The target is the ligand-binding domain of an MmyB-like transcription regulator from Actinoplanes. The site considered here is a largely nonpolar surface formed by several strands, bordered by a helix and by loops that carry polar and charged side chains.

The target sequence is: MPFTSFPIPATLDRPEQEGVSTMERDRVGPLLVRLVERLSDHPAIVFSRSGEVLLRTRSAAVLLAEHRLTEVGVTPGSGLRRYQHTLLGELELHRHVLVDPDEHQVLLFFTTVPGSASDEKLRRLM

The starting design, a 64-residue minibinder, is: MRPEVRRRLDRILREIDRDPIGYMIYIPGYVRDYLRPYATEEELEEAIREGKRVVQRYVWGDSQ

The two are predicted to dock like this:
Amino acid sequence: MPFTSFPIPATLDRPEQEGVSTMERDRVGPLLVRLVERLSDHPAIVFSRSGEVLLRTRSAAVLLAEHRLTEVGVTPGSGLRRYQHTLLGELELHRHVLVDPDEHQVLLFFTTVPGSASDEKLRRLM
Amino acid sequence: MRPEVRRRLDRILREIDRDPIGYMIYIPGYVRDYLRPYATEEELEEAIREGKRVVQRYVWGDSQ
């Protein structure tokens, strides 16, 4: 990665695992941590009850960076949500929300229609 | 909270309420960017908490 914007704190100066950010991994319940690991090729993010990001995939960090993704509508008849992305342009995504009521944590992740233009765009983030 | 800041925050809260899941990712930055010219730091922190509360109510029900 040619990116060198900010120093990493001494306690976090190790590179992240491929595809998954380990920000607050120890706080994520065992179910959601396993799901995120199987979703490492997709934009996925786990929130605490208070809205704190606990874990996210690399593609989620890029896709969901501040102000980059804006919902602009839905695609009629498909259940897909339409987004405008500052880097990727128009995307049609399925948005999924899974709640862990015991740990009070939320997994948010996105998928595409396989083979679609949006699918090709998201593959660039992996 | 001062009335001018409250009015602006209420507009933001209505937007968040229209799609709480979609705003979940952006609430601290979204609230801060909109209110920073008008709000003290204490007001910003409270506003962010209110925005997060809208999402929490949607996801968990009213547990606060």
């Amino acid at each position: 990665m040619p990116f060198t914007s900010f120093p990493i704190p001494a306690t976090l100066d190790r590179p992240e695992q491929e595809g998954v950010s380990t920000m607050e991994r120890d706080r994520v319940g065992p179910l959601l941590v396993r799901l995120v690991e199987r979703l490492s090729d997709h934009p996925a993010i786990v929130f605490s009850r208070s809205g704190e990001v606990l874990l996210r995939t690399r593609s989620a960090a890029v896709l969901l960076a501040e102000h980059r993704l804006t919902e602009v509508g839905v695609t009629p008849g498909s259940g897909l949500r339409r987004y405008q992305h500052t880097l990727l342009g128009e995307l049609e995504l399925h948005r999924h929300v899974l709640v862990d009521p015991d740990e009070h944590q939320v997994l948010l992740f996105f998928t595409t229609v396989p083979g679609s233009a949006s699918d090709e765009k998201l593959r660039r983030l992996m | 909270m001062r009335p001018e800041v409250r009015r602006r925050l209420d507009r933001i809260l209505r937007e968040i309420d229209r799609d709480p899941i979609g705003y979940m990712i952006y609430i601290p930055g979204y609230v801060r960017d909109y209110l920073r010219p008008y709000a003290t730091e204490e007001e910003l922190e409270e506003a962010i908490r209110e925005g997060k509360r809208v999402v929490q109510r949607y996801v968990w029900g009213d547990s606060q």

All structures are computed, and the effect of each change is judged from a predicted interface rather than from experiment. Each design is built on the current lead and compared with it. The initial lead is the starting design, for which no reliable binding arrangement is predicted.

The first design changes Val59 to Phe in the binder's fourth helix, and predicted affinity increases greatly. Where there was no dependable placement, the new ring now rests on the target's Val97, Val99 and Val106. These short, branched strand residues form a nonpolar patch, which a phenyl ring probably covers more fully than valine can. This design becomes the current lead.

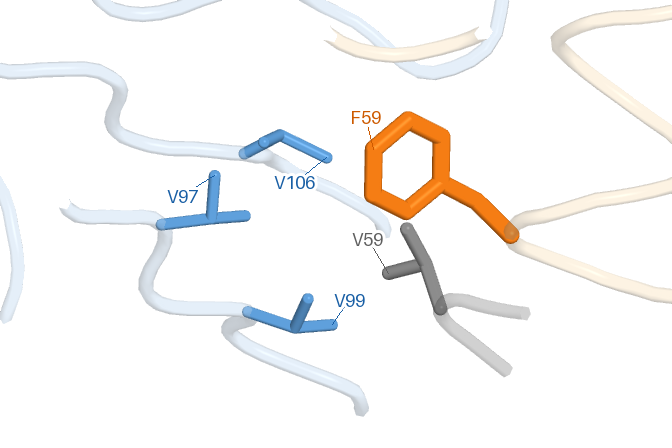
Val59 to Phe beside target Val97, Val99 and Val106, with the old side chain in gray, the new one in orange and target residues in blue. Here and below, any dashes link polar atoms that lie close in one sampled model; the text goes by what most predictions agree on, which may be fewer bonds.

Four edits follow together, Gly29 to Tyr, Gly51 to Ala, Lys52 to Arg and Trp60 to Phe, and the modelled interface improves. Lys52 only grazed the target's Ser50, whereas Arg52 lies along target residues Ser50 to Glu52, hydrogen-bonds to the backbone of target Gly51 and forms a salt bridge with Glu52. Tyr29 reaches target Leu12 from a previously unengaged position, Phe60 keeps the tryptophan's contacts with Val99 and His104 to Val106, and the binder's Ala51 remains outside the interface. Arginine's charged, hydrogen-bonding tip suits this loop, but the binder also shifts, and no single edit can be credited. All four are carried forward.

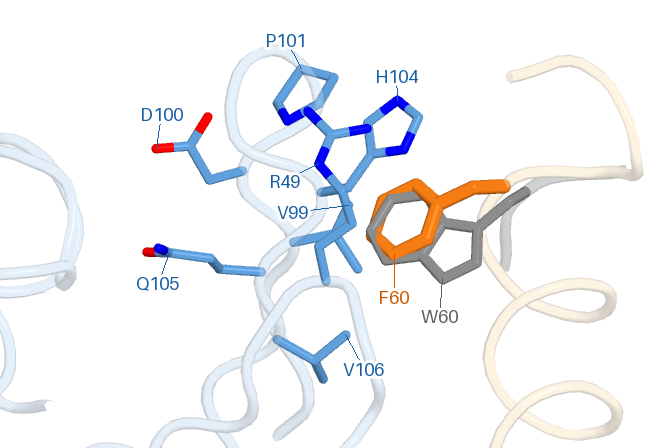
Trp60 to Phe, with target Val99, His104, Gln105 and Val106 among the residues drawn.

Combining Gly22 to Ile with Tyr26 to Val is predicted to be severely damaging. The binder no longer has a reliable placement. In the current lead, Tyr26 lies against the target's Phe6, Leu64 and Arg68 and hydrogen-bonds to the backbone of Leu64 and Leu69, while Gly22 just brushes Arg95. Valine has neither the reach nor the hydroxyl of tyrosine, and isoleucine may crowd the space left by glycine, so either could be responsible.

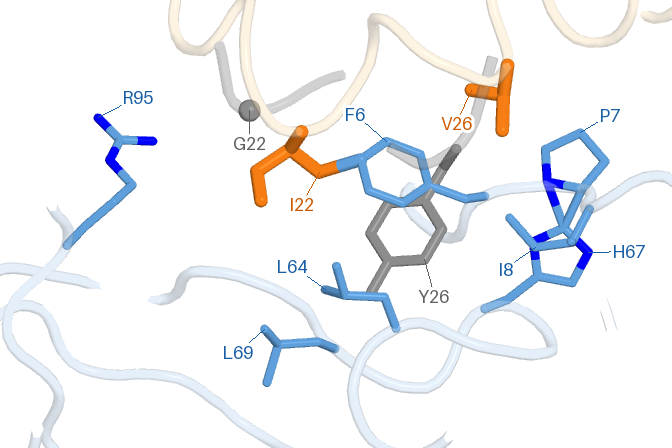
Tyr26 to Val and Gly22 to Ile, near target Phe6, Leu64, Leu69 and Arg95.

With Tyr23 to Phe, Tyr29 to Trp, Tyr30 to Arg and Phe60 to Leu, predicted affinity decreases sharply. Again the model cannot place the binder with confidence. Tyr23 and Tyr30 had both touched the target's Phe6, Tyr29 had touched Leu12, and Phe60 had covered Val99 and His104 to Val106. With so many aromatic contacts altered at once, the cause remains unresolved.

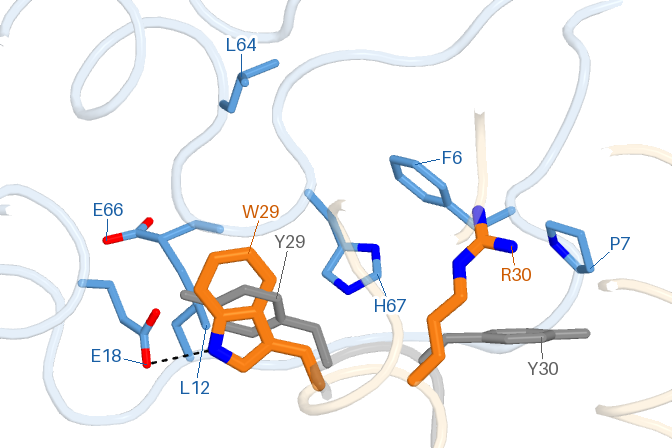
Tyr29 to Trp and Tyr30 to Arg, with target Phe6, Leu12 and His67.

Changing Met24 to Phe in the second helix makes the modelled interface deteriorate markedly. Methionine sits against the target's Phe47 and Val106. The ring keeps Phe47 but leaves Val106 for the Arg49 to Gly51 loop, and as the binder moves, its Ile25 loses target Leu64 and Leu108. A flexible side chain seems to fit between these strand residues better than a rigid ring.

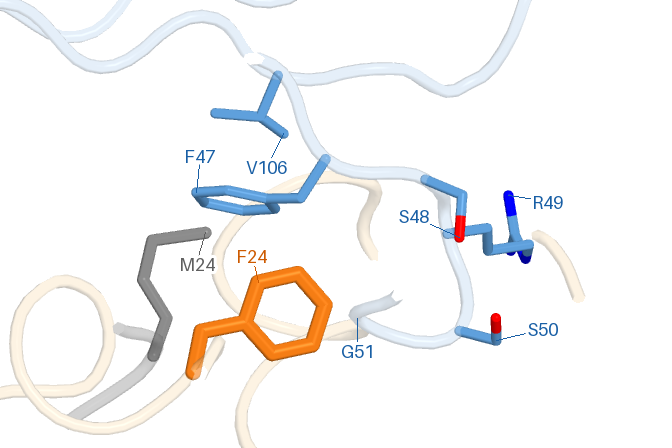
Met24 to Phe, among target Phe47, Arg49, Ser50, Gly51 and Val106.

The pair Tyr23 to His and Pro37 to Arg is predicted to be advantageous. Neither new residue makes a steady contact with the target, and position 23 gives up its contact with target Phe6, so direct interactions do not explain the gain. The binder does settle differently: Met24 reaches target Leu108 and Ile25 reaches Phe110, while Tyr29 and Tyr30 now lie against His67. Fuller burial on the strands may outweigh a new approach of the binder's Asp19 to the like-charged target Glu71. Both edits enter the current lead.

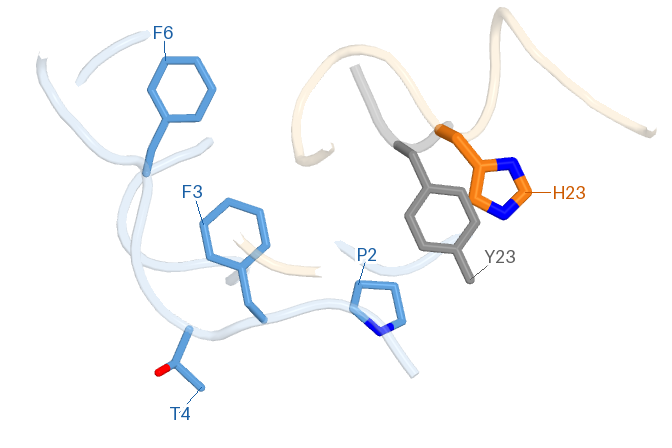
Tyr23 to His, beside target Pro2, Phe3, Thr4 and Phe6.

When Arg52 to Lys is combined with Phe59 to Leu, predicted affinity decreases substantially. Lysine still touches the target's Gly51, but lacks the backbone hydrogen bond and the salt bridge with Glu52 despite keeping the positive charge. Leucine retains Val106 and loses Val97 and Val99. Both substitutions look conservative, yet each thins the contacts of the fourth helix, and their costs cannot be separated.

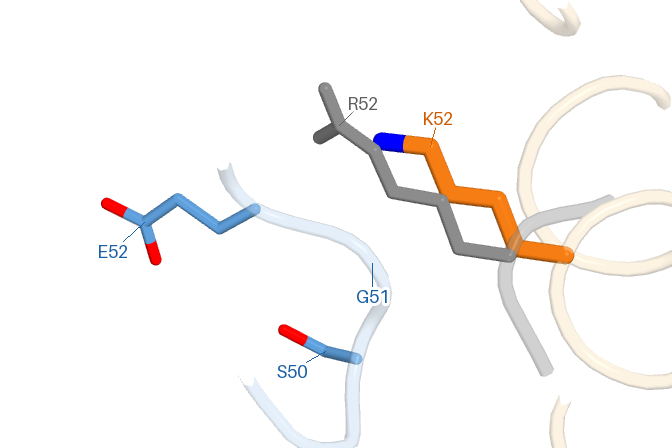
Arg52 to Lys, next to target Ser50, Gly51 and Glu52.

The modelled interface also deteriorates strongly with Tyr30 to Gln and Arg52 to Tyr. Gln30 does not maintain the tyrosine's contact with target His67. Tyr52 lies against the target's Ser50 and Gly51, but the backbone hydrogen bond is gone and a neutral ring cannot form a salt bridge with Glu52. Contact with this loop may therefore be a poor substitute for polar pairing, although the edit at position 30 could also contribute.

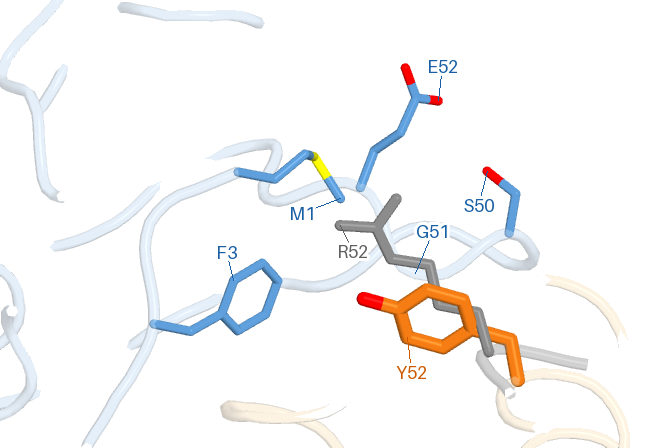
Arg52 to Tyr, with target Ser50, Gly51 and Glu52.

Phe59 to Trp, made alone, is predicted to be highly damaging. The indole touches the same target residues as the phenyl ring, Val97, Val99 and Val106, but the binder is displaced. Its Met24 loses target Leu108, Tyr26 loses a hydrogen bond to the Arg68 backbone, and Tyr30 leaves His67. Since valine was also much poorer here, the patch appears to favor a ring of one particular size.

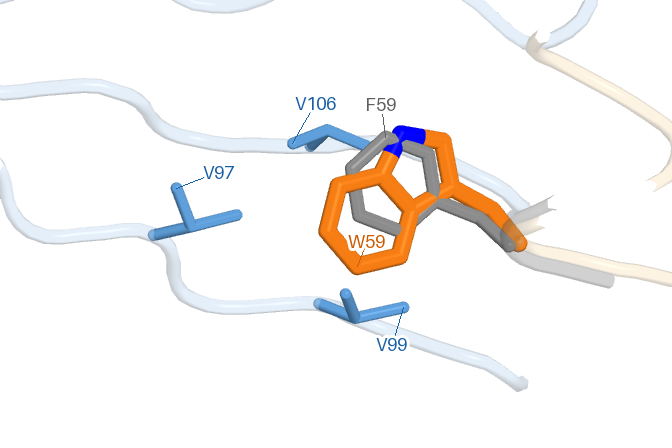
Phe59 to Trp, over target Val97, Val99 and Val106.

Predicted affinity decreases steeply on changing Tyr29 to Arg in the third helix. A ring resting on the target's His67 gives way to a positive charge close to target Arg68, and repulsion is a plausible cost. The nearby binder residue Tyr26 also loses its contact with His67 and its hydrogen bond to the Arg68 backbone.

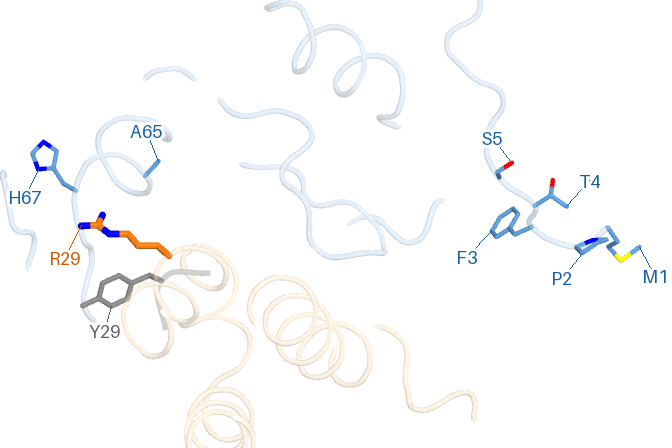
Tyr29 to Arg, with target His67, Ala65 and the N-terminal residues Met1 to Ser5.

At the same position, Tyr29 to Phe is predicted to be tolerated, with essentially no change. Phenylalanine rests on target His67 just as tyrosine does, which suggests that the ring matters here and the hydroxyl adds little. The current lead keeps Tyr29.

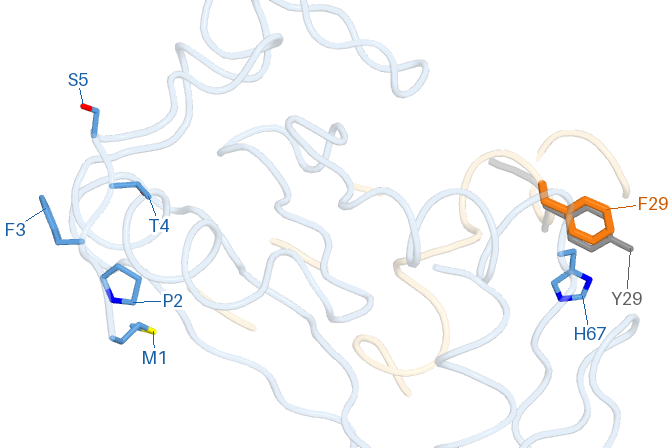
Tyr29 to Phe, with target His67 and residues Met1 to Ser5.

Editing Ile25 to Val together with Tyr26 to Phe causes the modelled interface to deteriorate considerably. Ile25, in the loop after the second helix, fills a nonpolar cluster of target Phe6, Ile45, Leu64, Leu108 and Phe110. In a shifted complex, the shorter valine reaches only Phe47 and Leu64. Phe26 stays against Leu64 and His67 but makes none of the tyrosine's hydrogen bonds to the backbone of Leu64, Arg68 and Leu69. This hydroxyl thus seems to have a role that the one on Tyr29 lacks, though the paired edit prevents a clean test.

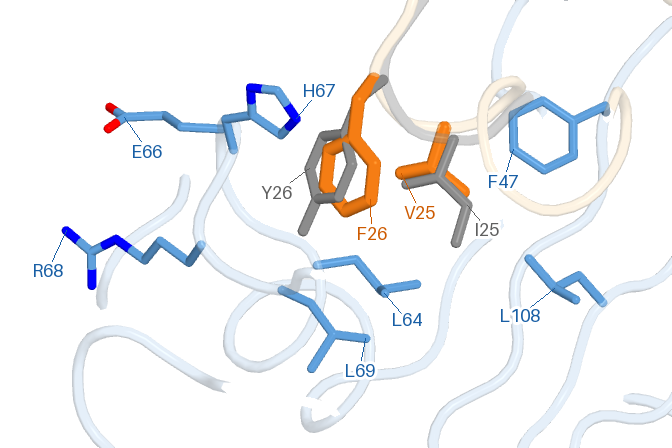
Tyr26 to Phe and Ile25 to Val, near target Phe47, Leu64, His67, Arg68 and Leu69.

A design carrying Ile25 to Leu, Tyr26 to Asp, Tyr29 to Gln and Tyr30 to His shows a large decrease in predicted affinity. Leu25 keeps only target Leu108 and Phe110, and none of the residues replacing the tyrosines holds a steady contact. The binder moves, and even its Arg52 loses the hydrogen bond to target Gly51. Smaller polar side chains probably cannot cover the surface around target Leu64 and His67 as the tyrosines do.

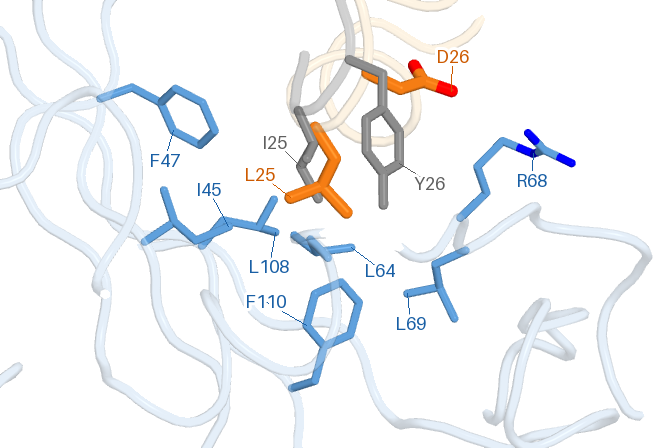
Ile25 to Leu and Tyr26 to Asp, with target Ile45, Leu64, Leu69, Leu108 and Phe110.

The single edit Ile21 to Met is predicted to be very damaging. From the second helix, isoleucine lies against the target's Arg95 and Val97, whereas methionine retains only Val97. The binder's Tyr30 also leaves target His67. A compact, branched side chain may seat this helix more firmly than a flexible one.

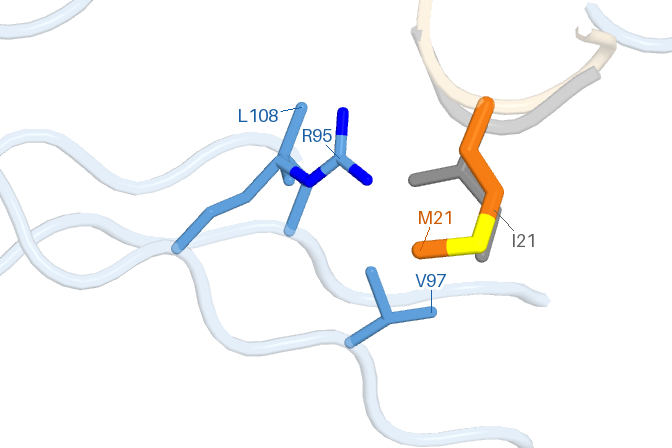
Ile21 to Met, beside target Arg95, Val97 and Leu108.

With Ile21 to Leu instead, the modelled interface deteriorates markedly. Leucine touches both target Arg95 and Val97, so its own contacts do not account for the result. Further away, Tyr26 loses its hydrogen bond to the target's Arg68 backbone and Tyr30 again leaves His67. Taken with methionine, this suggests that isoleucine's exact shape, branched close to the backbone, matters beyond its nonpolar character.

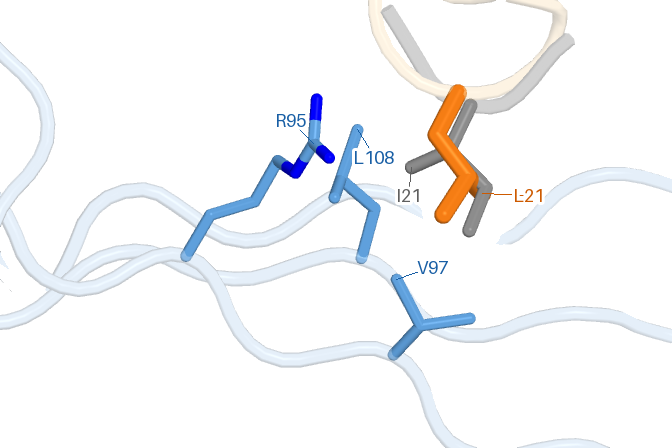
Ile21 to Leu, beside target Arg95, Val97 and Leu108.

Phe59 to Gly brings a drastic decrease in predicted affinity. With no side chain to cover the target's Val97, Val99 and Val106, no reliable complex is obtained. Glycine may also destabilize the helix, but the result agrees with the other substitutions here in pointing to the phenyl ring as an anchor.

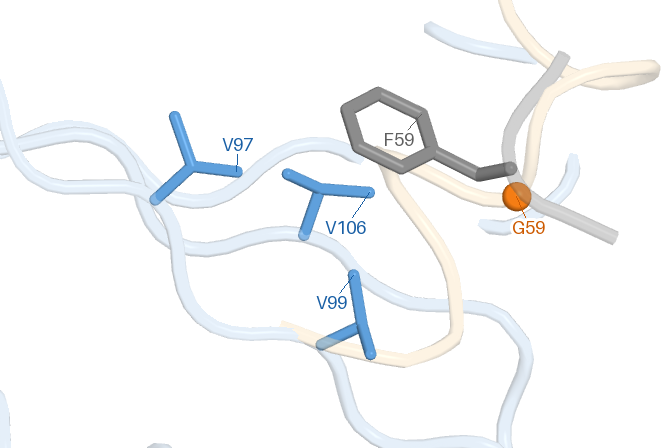
Phe59 to Gly, with the variant overlaid on the earlier design's pose beside target Val97, Val99 and Val106.

Together, Ile21 to Val, Ile25 to Glu, Pro28 to Ile and Tyr29 to Lys are predicted to be severely damaging. The binder's position becomes uncertain. In the lead's arrangement, glutamate would bury a charge in the target's nonpolar cluster around Ile45 and Phe110, lysine would bring a positive charge toward Arg68, and valine would offer less surface to Arg95 and Val97. Pro28 had no steady contact to lose. These are plausible costs, but none is isolated.

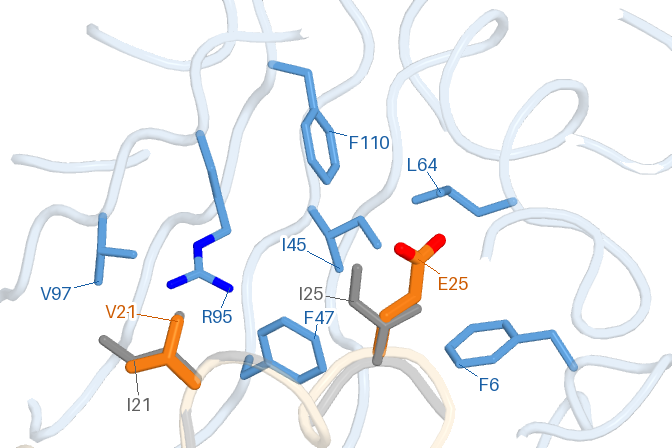
Ile25 to Glu and Ile21 to Val, overlaid on the earlier design's pose with target Phe6, Ile45, Leu64, Arg95, Val97 and Phe110.

On its own, Phe60 to Leu makes the modelled interface deteriorate drastically. The ring had covered target Val99, His104 and Val106, and with leucine the model finds no convincing placement. Both tryptophan and phenylalanine support a complex at this position, so a broad aromatic face appears to be what is needed. This edit may also help explain the loss in the earlier combination that contained it.

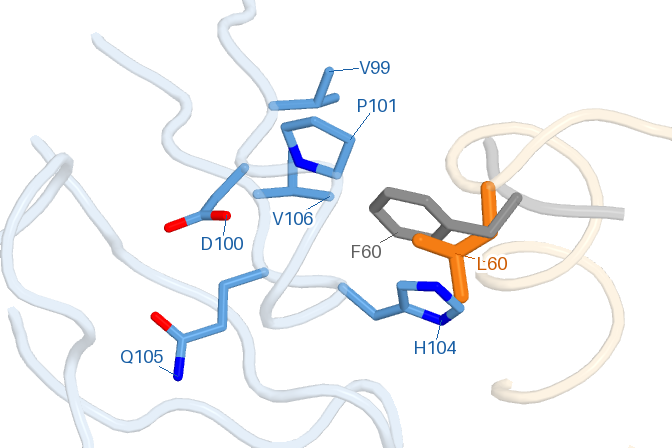
Phe60 to Leu, overlaid on the earlier design's pose near target Val99, His104 and Val106.

With Ile21 to Thr, Tyr26 to Leu, Tyr29 to Trp and Gln64 to Lys, predicted affinity decreases greatly. Thr21 keeps target Arg95 and Val97, and Trp29 keeps His67 while adding a hydrogen bond to Glu66. Leu26, however, makes no steady contact, and the binder's terminal residue loses its faint touch on target Arg49 and His104. The binder shifts, drawing Met24 from target Leu108 and Ile25 from Phe110. The new hydrogen bond evidently does not offset the combined losses.

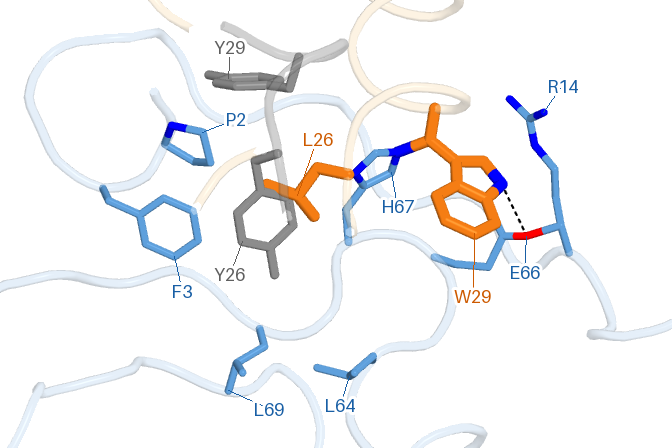
Tyr26 to Leu and Tyr29 to Trp, near target Leu64, Glu66, His67 and Leu69.

The best design overall is therefore the lead established by Tyr23 to His and Pro37 to Arg, which also carries Val59 to Phe, Gly29 to Tyr, Gly51 to Ala, Lys52 to Arg and Trp60 to Phe. Its interface is confidently modelled, and its predicted affinity is far above that of the start.

Its sequence is: MRPEVRRRLDRILREIDRDPIGHMIYIPYYVRDYLRRYATEEELEEAIREARRVVQRYFFGDSQ

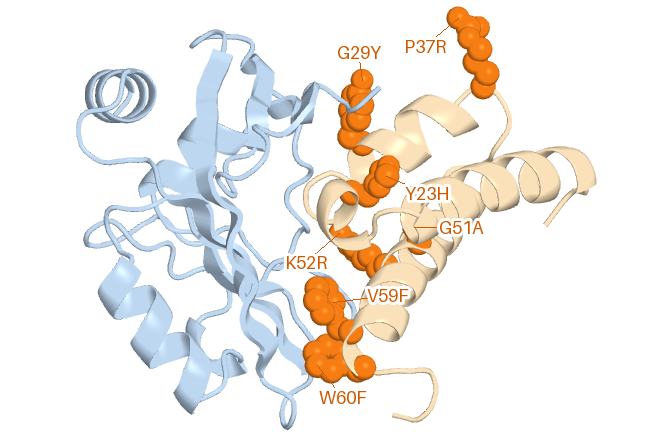
The whole final complex, with the target in pale blue, the binder in pale orange and side chains that differ from the start as orange spheres.

The predictions favor a binder that covers the target's strands with closely fitted nonpolar side chains. Phe59 suits the valine patch of target Val97, Val99 and Val106, with an aromatic residue at position 60 extending toward His104. Ile21 suits target Arg95 and Val97, flexible Met24 fits among Phe47, Val106 and Leu108, and Ile25 fills the cluster around Ile45, Leu64 and Phe110. At the margins, the favored arrangement has Tyr26 bonding to the target backbone, rings at positions 29 and 30 against His67, and Arg52 pairing with Glu52, although the evidence for positions 25, 26, 30 and 52 comes only from combined edits. The predictions disfavor shrinking or enlarging Phe59, leucine at position 60, a rigid ring at position 24, even close substitutes for Ile21, and positive charge near the target's Arg68.